Target, a DUF3224 domain-containing protein from Myxococcia (possibly a single domain): MKMDITMTYSFDGWDEKAIHEAEGELKMARAEVKKSYTGGFEGKGMLEYTMVYLKEGKASYTGLERMVGSIGDKQGSFVVRDIGIYEDAKAVGRFEILAESGTGDFVGIRGQGEYGLGESGGEYKITWKVAFVNS

Starting nanobody, numbered sequentially rather than by an antibody scheme: DVQLVESGGGLVQAGGSLGLSCAASGTTGRYWMVGWYRQAPGKQREMVATSIGEAFTGYADSAKGRFTISRDNAKNTVYLQMNSLKPEDTAVYYCNYKFNVNKDETASYWGQGTQVTVSS

Predicted starting complex, target first:
Amino acid sequence: MKMDITMTYSFDGWDEKAIHEAEGELKMARAEVKKSYTGGFEGKGMLEYTMVYLKEGKASYTGLERMVGSIGDKQGSFVVRDIGIYEDAKAVGRFEILAESGTGDFVGIRGQGEYGLGESGGEYKITWKVAFVNS
Amino acid sequence: DVQLVESGGGLVQAGGSLGLSCAASGTTGRYWMVGWYRQAPGKQREMVATSIGEAFTGYADSAKGRFTISRDNAKNTVYLQMNSLKPEDTAVYYCNYKFNVNKDETASYWGQGTQVTVSS
Repeated sequence: MKMDITMTYSFDGWDEKAIHEAEGELKMARAEVKKSYTGGFEGKGMLEYTMVYLKEGKASYTGLERMVGSIGDKQGSFVVRDIGIYEDAKAVGRFEILAESGTGDFVGIRGQGEYGLGESGGEYKITWKVAFVNS
Repeated sequence: DVQLVESGGGLVQAGGSLGLSCAASGTTGRYWMVGWYRQAPGKQREMVATSIGEAFTGYADSAKGRFTISRDNAKNTVYLQMNSLKPEDTAVYYCNYKFNVNKDETASYWGQGTQVTVSS
């Protein structure tokens, strides 16, 4: 019922556009991001970030990611809300799998928690705690 | 054709500094990711530094605090400033550029490499 899922991901695309940019003001941007996942979750993510650049090399971000793929024999999709701070190749944040977003074998999937990750060896490794709730 | 040419490599004593550059030529479009990688004899190629979008930079643990990636989009050039060099930094250094070919496909280009040798 409860499990830890360890996965790695890499970026397949990043399309960023300014939302607000003016002299003397913090820049806000939106990024459409694509990811590939391997490991405990195998699949793809399509993600929209909204970001504020707080200083050079530092951004506050929030986003929704649709993840499509498999965990072992389970297949389907779900949506994750992600909120965090990115600074110097480190992300510290919180995730939440949106209740009722699971499809296929992921109906009833839940998960939330805090994470911290940094780039090592060119890939990003994270571990999520997830559960399946009986309907 | 897109061509990437690394330069700035050479021989330097431990504790010294080198600045690498990578100039892109040909039809390049907009890059969403640029990076530096290195390969030492008998080892796999490893990431050293990356720059994604406007805010996201990444460094290998071995490079943090010593190396700085930067880019000049007007010149289609990416740089790697390497300080406090150590013999274990000896390797061929490669640059890598990625850009969107279309909404579903990314192209990746590699340079030929530049040798960095750090003597003790």

The site spans the target's strand from Phe11 to Glu16, strand residues Lys34, Met51, Tyr53 and Tyr86, and the loop around Glu119. Every structure and every reported effect on binding comes from computation, not experiment. Each variant is compared with its parent, the best design so far, and mutated residues always belong to the binder.

The first variant has tryptophan in place of Lys103 and arginine in place of Thr106, CDR3 residues that hydrogen-bond to target Lys34 and the Asp12 backbone, respectively. Predicted binding is weaker. No reliable pose emerges, so the cause is unclear.

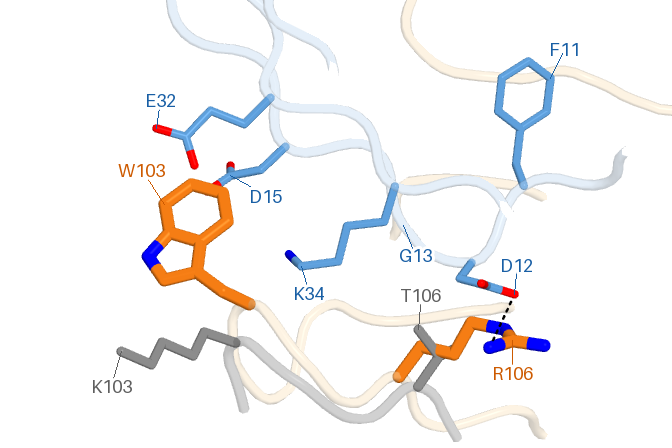
Tryptophan at 103 and arginine at 106 near target Asp12 and Lys34, with old side chains gray, new ones orange and target residues blue. In every panel, a dashed line is a polar contact in that particular model; the text counts only contacts that most of the models share.

In CDR2, methionine replaces Glu54, which pairs with target Lys27 but lies near the like-charged Glu16. Glycine replaces Phe56, which rests against target Trp14, Met51 and Tyr86. The variant comes out behind in the prediction, with no dependable pose. Removing the ring plausibly uncovers a hydrophobic patch.

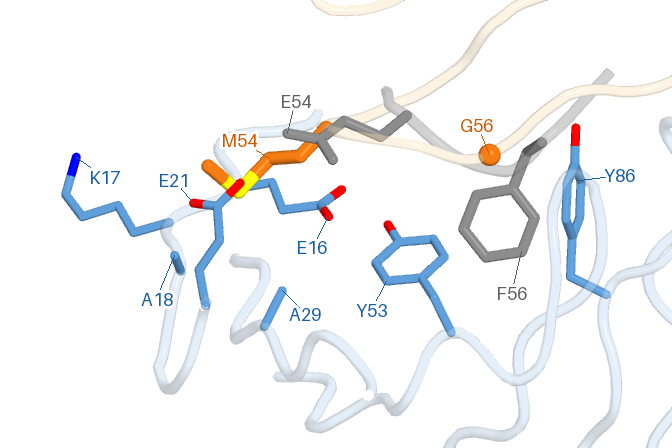
Methionine at 54 and glycine at 56 near target Glu16, Tyr53 and Tyr86.

Aspartate stands in place of CDR1 Trp32, which covers target Phe11 through Trp14, and methionine in place of CDR2 Thr57, which grazes target Tyr86, Asp88 and Ala89. Predicted binding weakens and the pose is uncertain. A small acid probably substitutes poorly for a broad ring here.

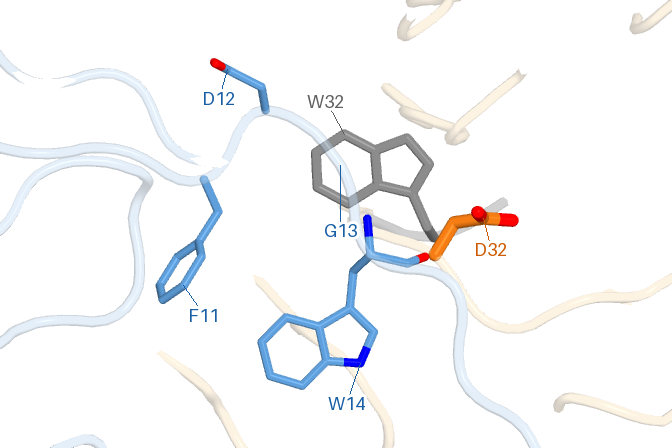
Aspartate at 32 with target Phe11 through Trp14.

Methionine in place of Thr57 recurs, now with glutamate in place of Gly58, which lightly touches target Ala89 and Glu119. The prediction puts this pair behind, without a trustworthy pose. Repulsion from target Glu119 is one possibility.

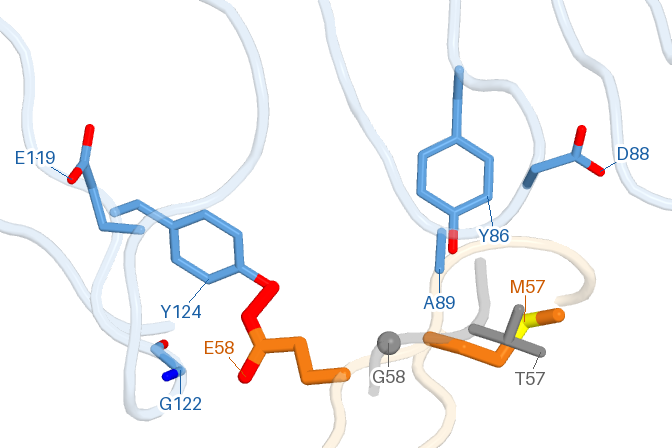
Methionine at 57 and glutamate at 58 near target Tyr86, Ala89 and Glu119.

In CDR3, aspartate replaces Asn100, which brushes target Trp14, and tyrosine replaces Asp104, the salt-bridge partner of target Lys34. Predicted binding is weaker, and the binder cannot be placed reliably. Losing the charge pair may contribute, as may adding an acid near target Asp15.

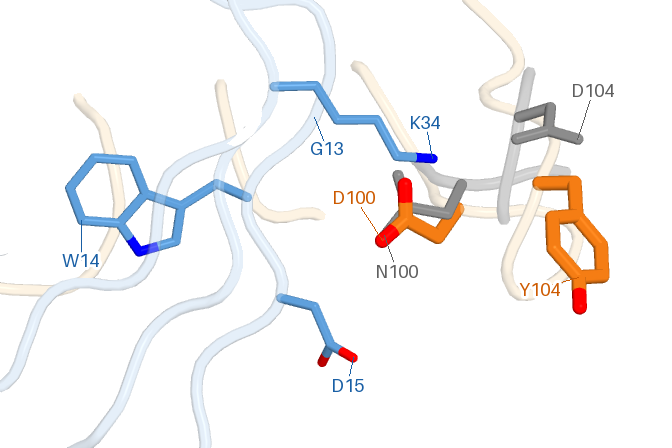
Aspartate at 100 and tyrosine at 104 near target Trp14, Asp15 and Lys34.

Next come threonine in place of Glu54, between target Glu16 and Lys27, and tyrosine in place of Asn100, beside target Trp14. This variant comes out ahead in the prediction and becomes the parent. Thr54 hydrogen-bonds to target Glu16 and Lys27, while Tyr100 lies against target Trp14 and Asp15 and bonds to the Trp14 backbone. Relieved repulsion and added packing probably outweigh the loss of the salt bridge and of binder Lys103's hydrogen bond.

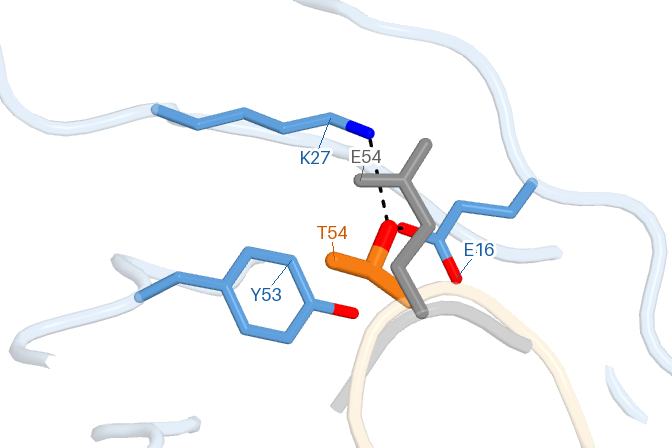
Threonine at 54 with target Glu16, Lys27 and Tyr53.

Proline replaces Gly58, which skims target Glu119, and arginine replaces CDR2 Tyr59, whose backbone bonds to that glutamate. Predicted binding is essentially unchanged, and the parent stays. Pro58 packs against the glutamate while Arg59 hardly reaches it, so gain and loss may cancel.

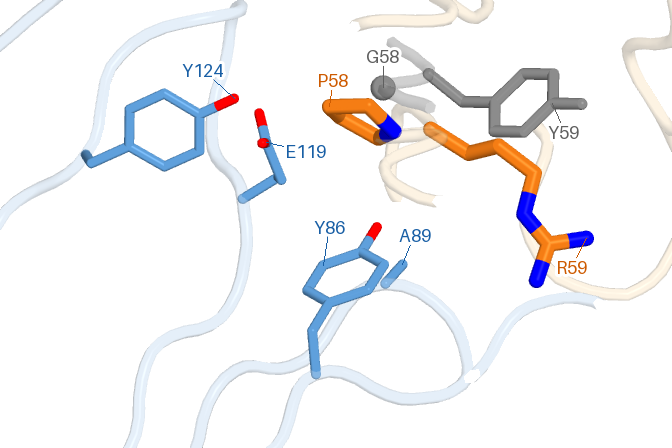
Proline at 58 and arginine at 59 near target Ala89 and Glu119.

Another variant carries phenylalanine in place of Trp32, over target Phe11 through Trp14, and isoleucine in place of CDR2 Gly53, just touching target Trp14 and Glu16. It falls behind in the prediction. Phe32 covers the same residues, but Ile53 finds no stable partner. The binder shifts, gaining contacts with target Phe11 and Gly122 while positions 54 and 55 leave target Tyr53, perhaps because isoleucine crowds the loop.

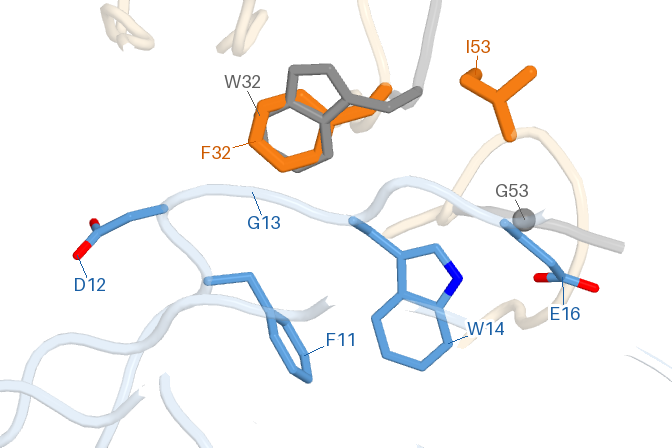
Phenylalanine at 32 and isoleucine at 53 near target Phe11, Trp14 and Glu16.

Leucine replaces both CDR2 Ala55, which contacts target Tyr53, and Tyr100, which lies on target Trp14 and Asp15. Predicted binding is weaker. Leu55 reaches further, to target Gly57 through Ala59 and Tyr86, but Leu100 keeps only Asp15. The lost contact with target Trp14 seems the likelier cost.

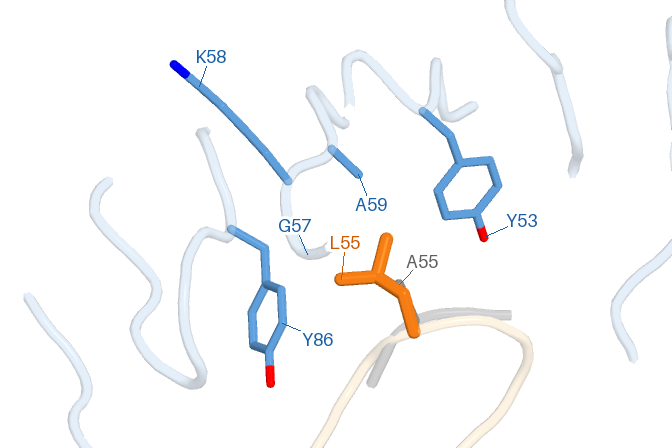
Leucine at 55 with target Tyr53, Lys58 and Tyr86.

Valine in place of Gly53, near target Trp14 and Glu16, accompanies glutamine in place of Tyr100, also at Trp14. Predicted binding is much weaker, with no credible pose. Crowding at 53 or loss of the ring could each be responsible.

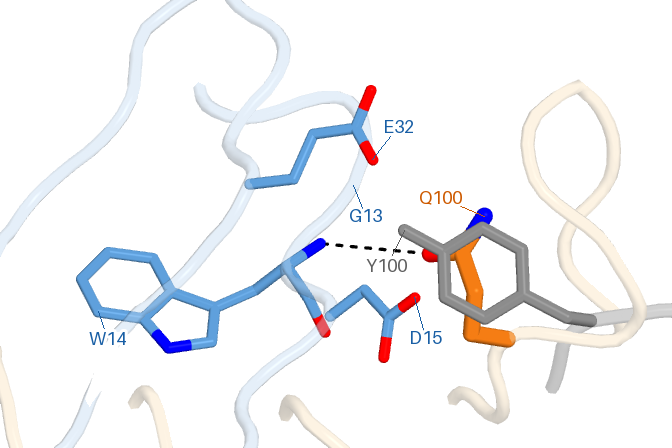
Glutamine at 100 near target Trp14 and Asp15.

Leucine replaces CDR2 Ile52, which packs against target Phe11 and Trp14, and isoleucine replaces Ala55, beside target Tyr53. Predicted binding is stronger, and both mutations carry forward. Leu52 keeps the same partners, while Ile55 adds target Gly57 through Ala59 and Tyr86. Leucine at 55 reaches these too, but here Tyr100 remains. The wider nonpolar contact probably helps, although binder Tyr59 loses its bond to target Glu119.

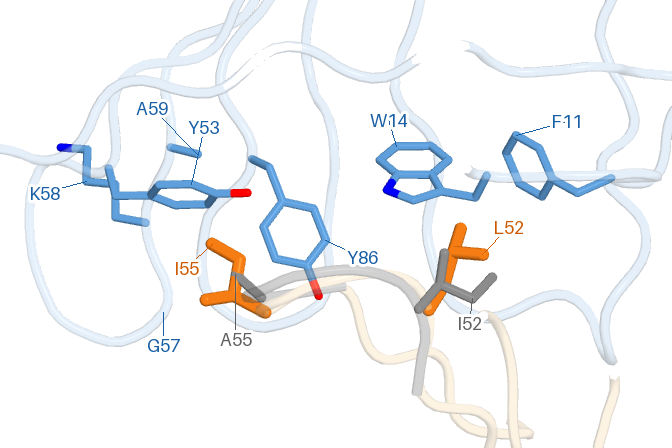
Leucine at 52 and isoleucine at 55 with target Phe11, Trp14, Tyr53 and Tyr86.

Valine then replaces Ile55, between target Tyr53 and Tyr86, and proline replaces Tyr100, on target Trp14 and Asp15. The variant comes out far behind in the prediction and lacks a reliable pose. Proline removes the ring's aromatic face and constrains CDR3, which may matter more than trimming position 55.

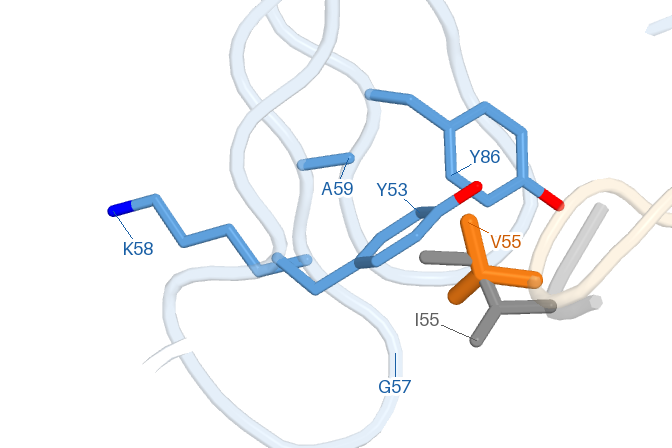
Valine at 55 near target Tyr53, Lys58 and Tyr86.

Tyrosine stands in place of Ile55, between target Tyr53 and Tyr86, and histidine in place of Tyr59, which grazes target Glu119 and Ser120. Predicted binding weakens. Tyr55 touches only target Tyr53 and Glu56, His59 stays peripheral, and the binder moves, breaking its Lys64 salt bridge to target Glu119. The ring at 55 may be too bulky.

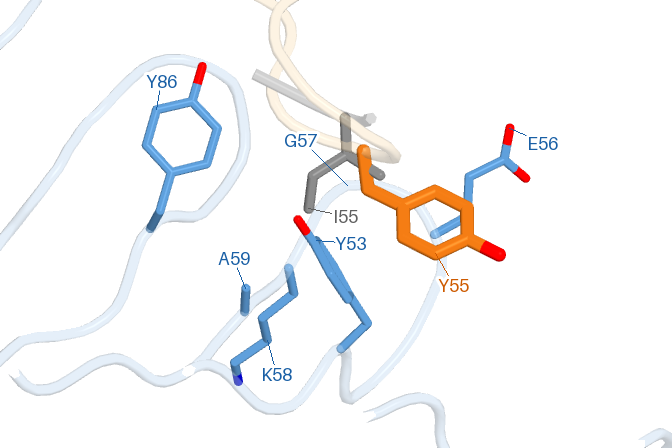
Tyrosine at 55 near target Tyr53, Glu56 and Tyr86.

Valine replaces Thr57, whose backbone and side chain both bond to target Tyr86, and asparagine replaces Gly58, now without a steady partner. The prediction puts this variant ahead, making it the parent. Val57 keeps the backbone bond and packs against target Ala89, while Asn58 bonds to the target's Gly122 backbone and contacts Tyr124. Binder Ile55, Asp61 and Lys64 gain hydrogen bonds to target Tyr86, Gly121 and Gly118, respectively. This network plausibly repays the loss of Lys64's salt bridge.

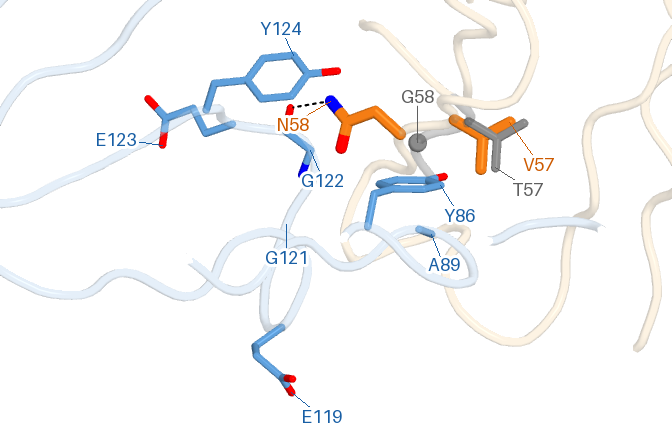
Valine at 57 and asparagine at 58 with target Tyr86, Ala89, Gly122 and Tyr124.

Tyrosine in place of Gly53, near target Trp14 and Glu16, joins leucine in place of Thr54, which bonds to target Glu16 and contacts target Tyr53. Predicted binding is far weaker. The new tyrosine engages target Trp14 and Glu16, but Leu54 merely brushes target Lys27, and binder Asp61 and Lys64 lose their hydrogen bonds. The added bulk may disturb how the binder sits.

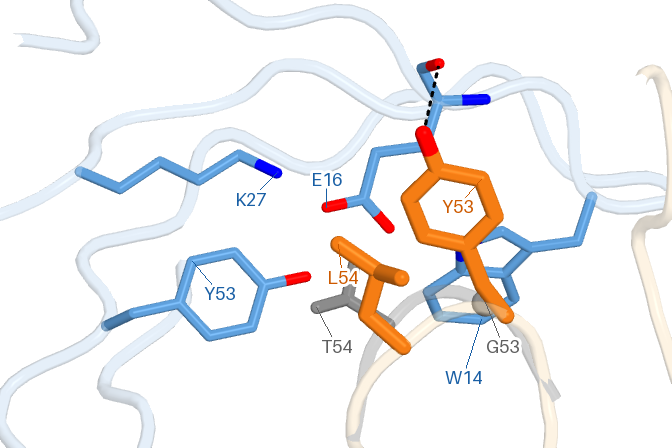
Tyrosine at 53 and leucine at 54 near target Trp14, Glu16 and Lys27.

Arginine replaces Phe56, nestled among target Trp14, Met51, Tyr53, Ala59 and Tyr86, and valine replaces Tyr100, on target Trp14 and Asp15. The pair comes out far behind in the prediction. Arg56 retains only target Trp14 and Tyr86, Val100 has no lasting contact, and binder positions 55, 58 and 61 lose hydrogen bonds. Charge probably suits the nonpolar patch at 56 poorly.

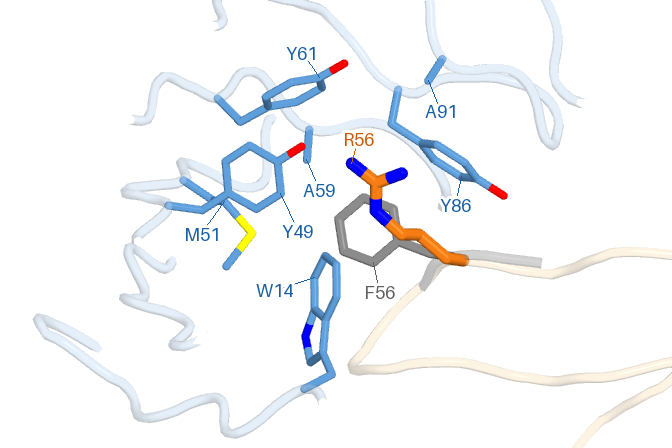
Arginine at 56 near target Trp14, Met51 and Tyr86.

The best design carries Leu52, Thr54, Ile55, Val57, Asn58 and Tyr100. Its predicted binding is far stronger than the starting nanobody's, and its interface is modelled with confidence.

Final sequence: DVQLVESGGGLVQAGGSLGLSCAASGTTGRYWMVGWYRQAPGKQREMVATSLGTIFVNYADSAKGRFTISRDNAKNTVYLQMNSLKPEDTAVYYCNYKFYVNKDETASYWGQGTQVTVSS

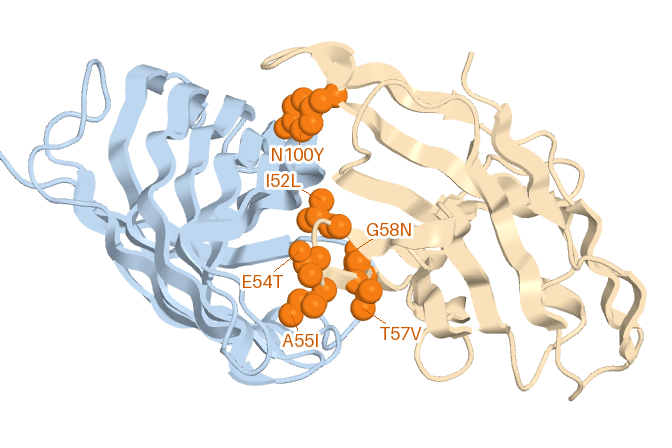
The final complex, with the target pale blue, the binder pale orange and side chains that differ from the start as orange spheres.

Because mutations come in pairs, individual preferences remain inferences. The predictions favor surrounding target Trp14 with binder Trp32, Phe56 and Tyr100, plus an aliphatic residue at 52. They favor isoleucine at 55 between target Tyr53 and Tyr86, and a compact nonpolar residue at 57 against target Ala89. The polar positions call for a small neutral hydrogen-bond donor at 54 for target Glu16, an amide at 58 for the target's Gly122 backbone, and an acid at 104 for target Lys34. Binder Asp61 and Lys64 add bonds to the target's glycine-rich loop. The predictions argue against enlarging Gly53, giving up the rings at 56 or 100, placing tyrosine at 55 or methionine at 57, and bringing acids close to the target's own.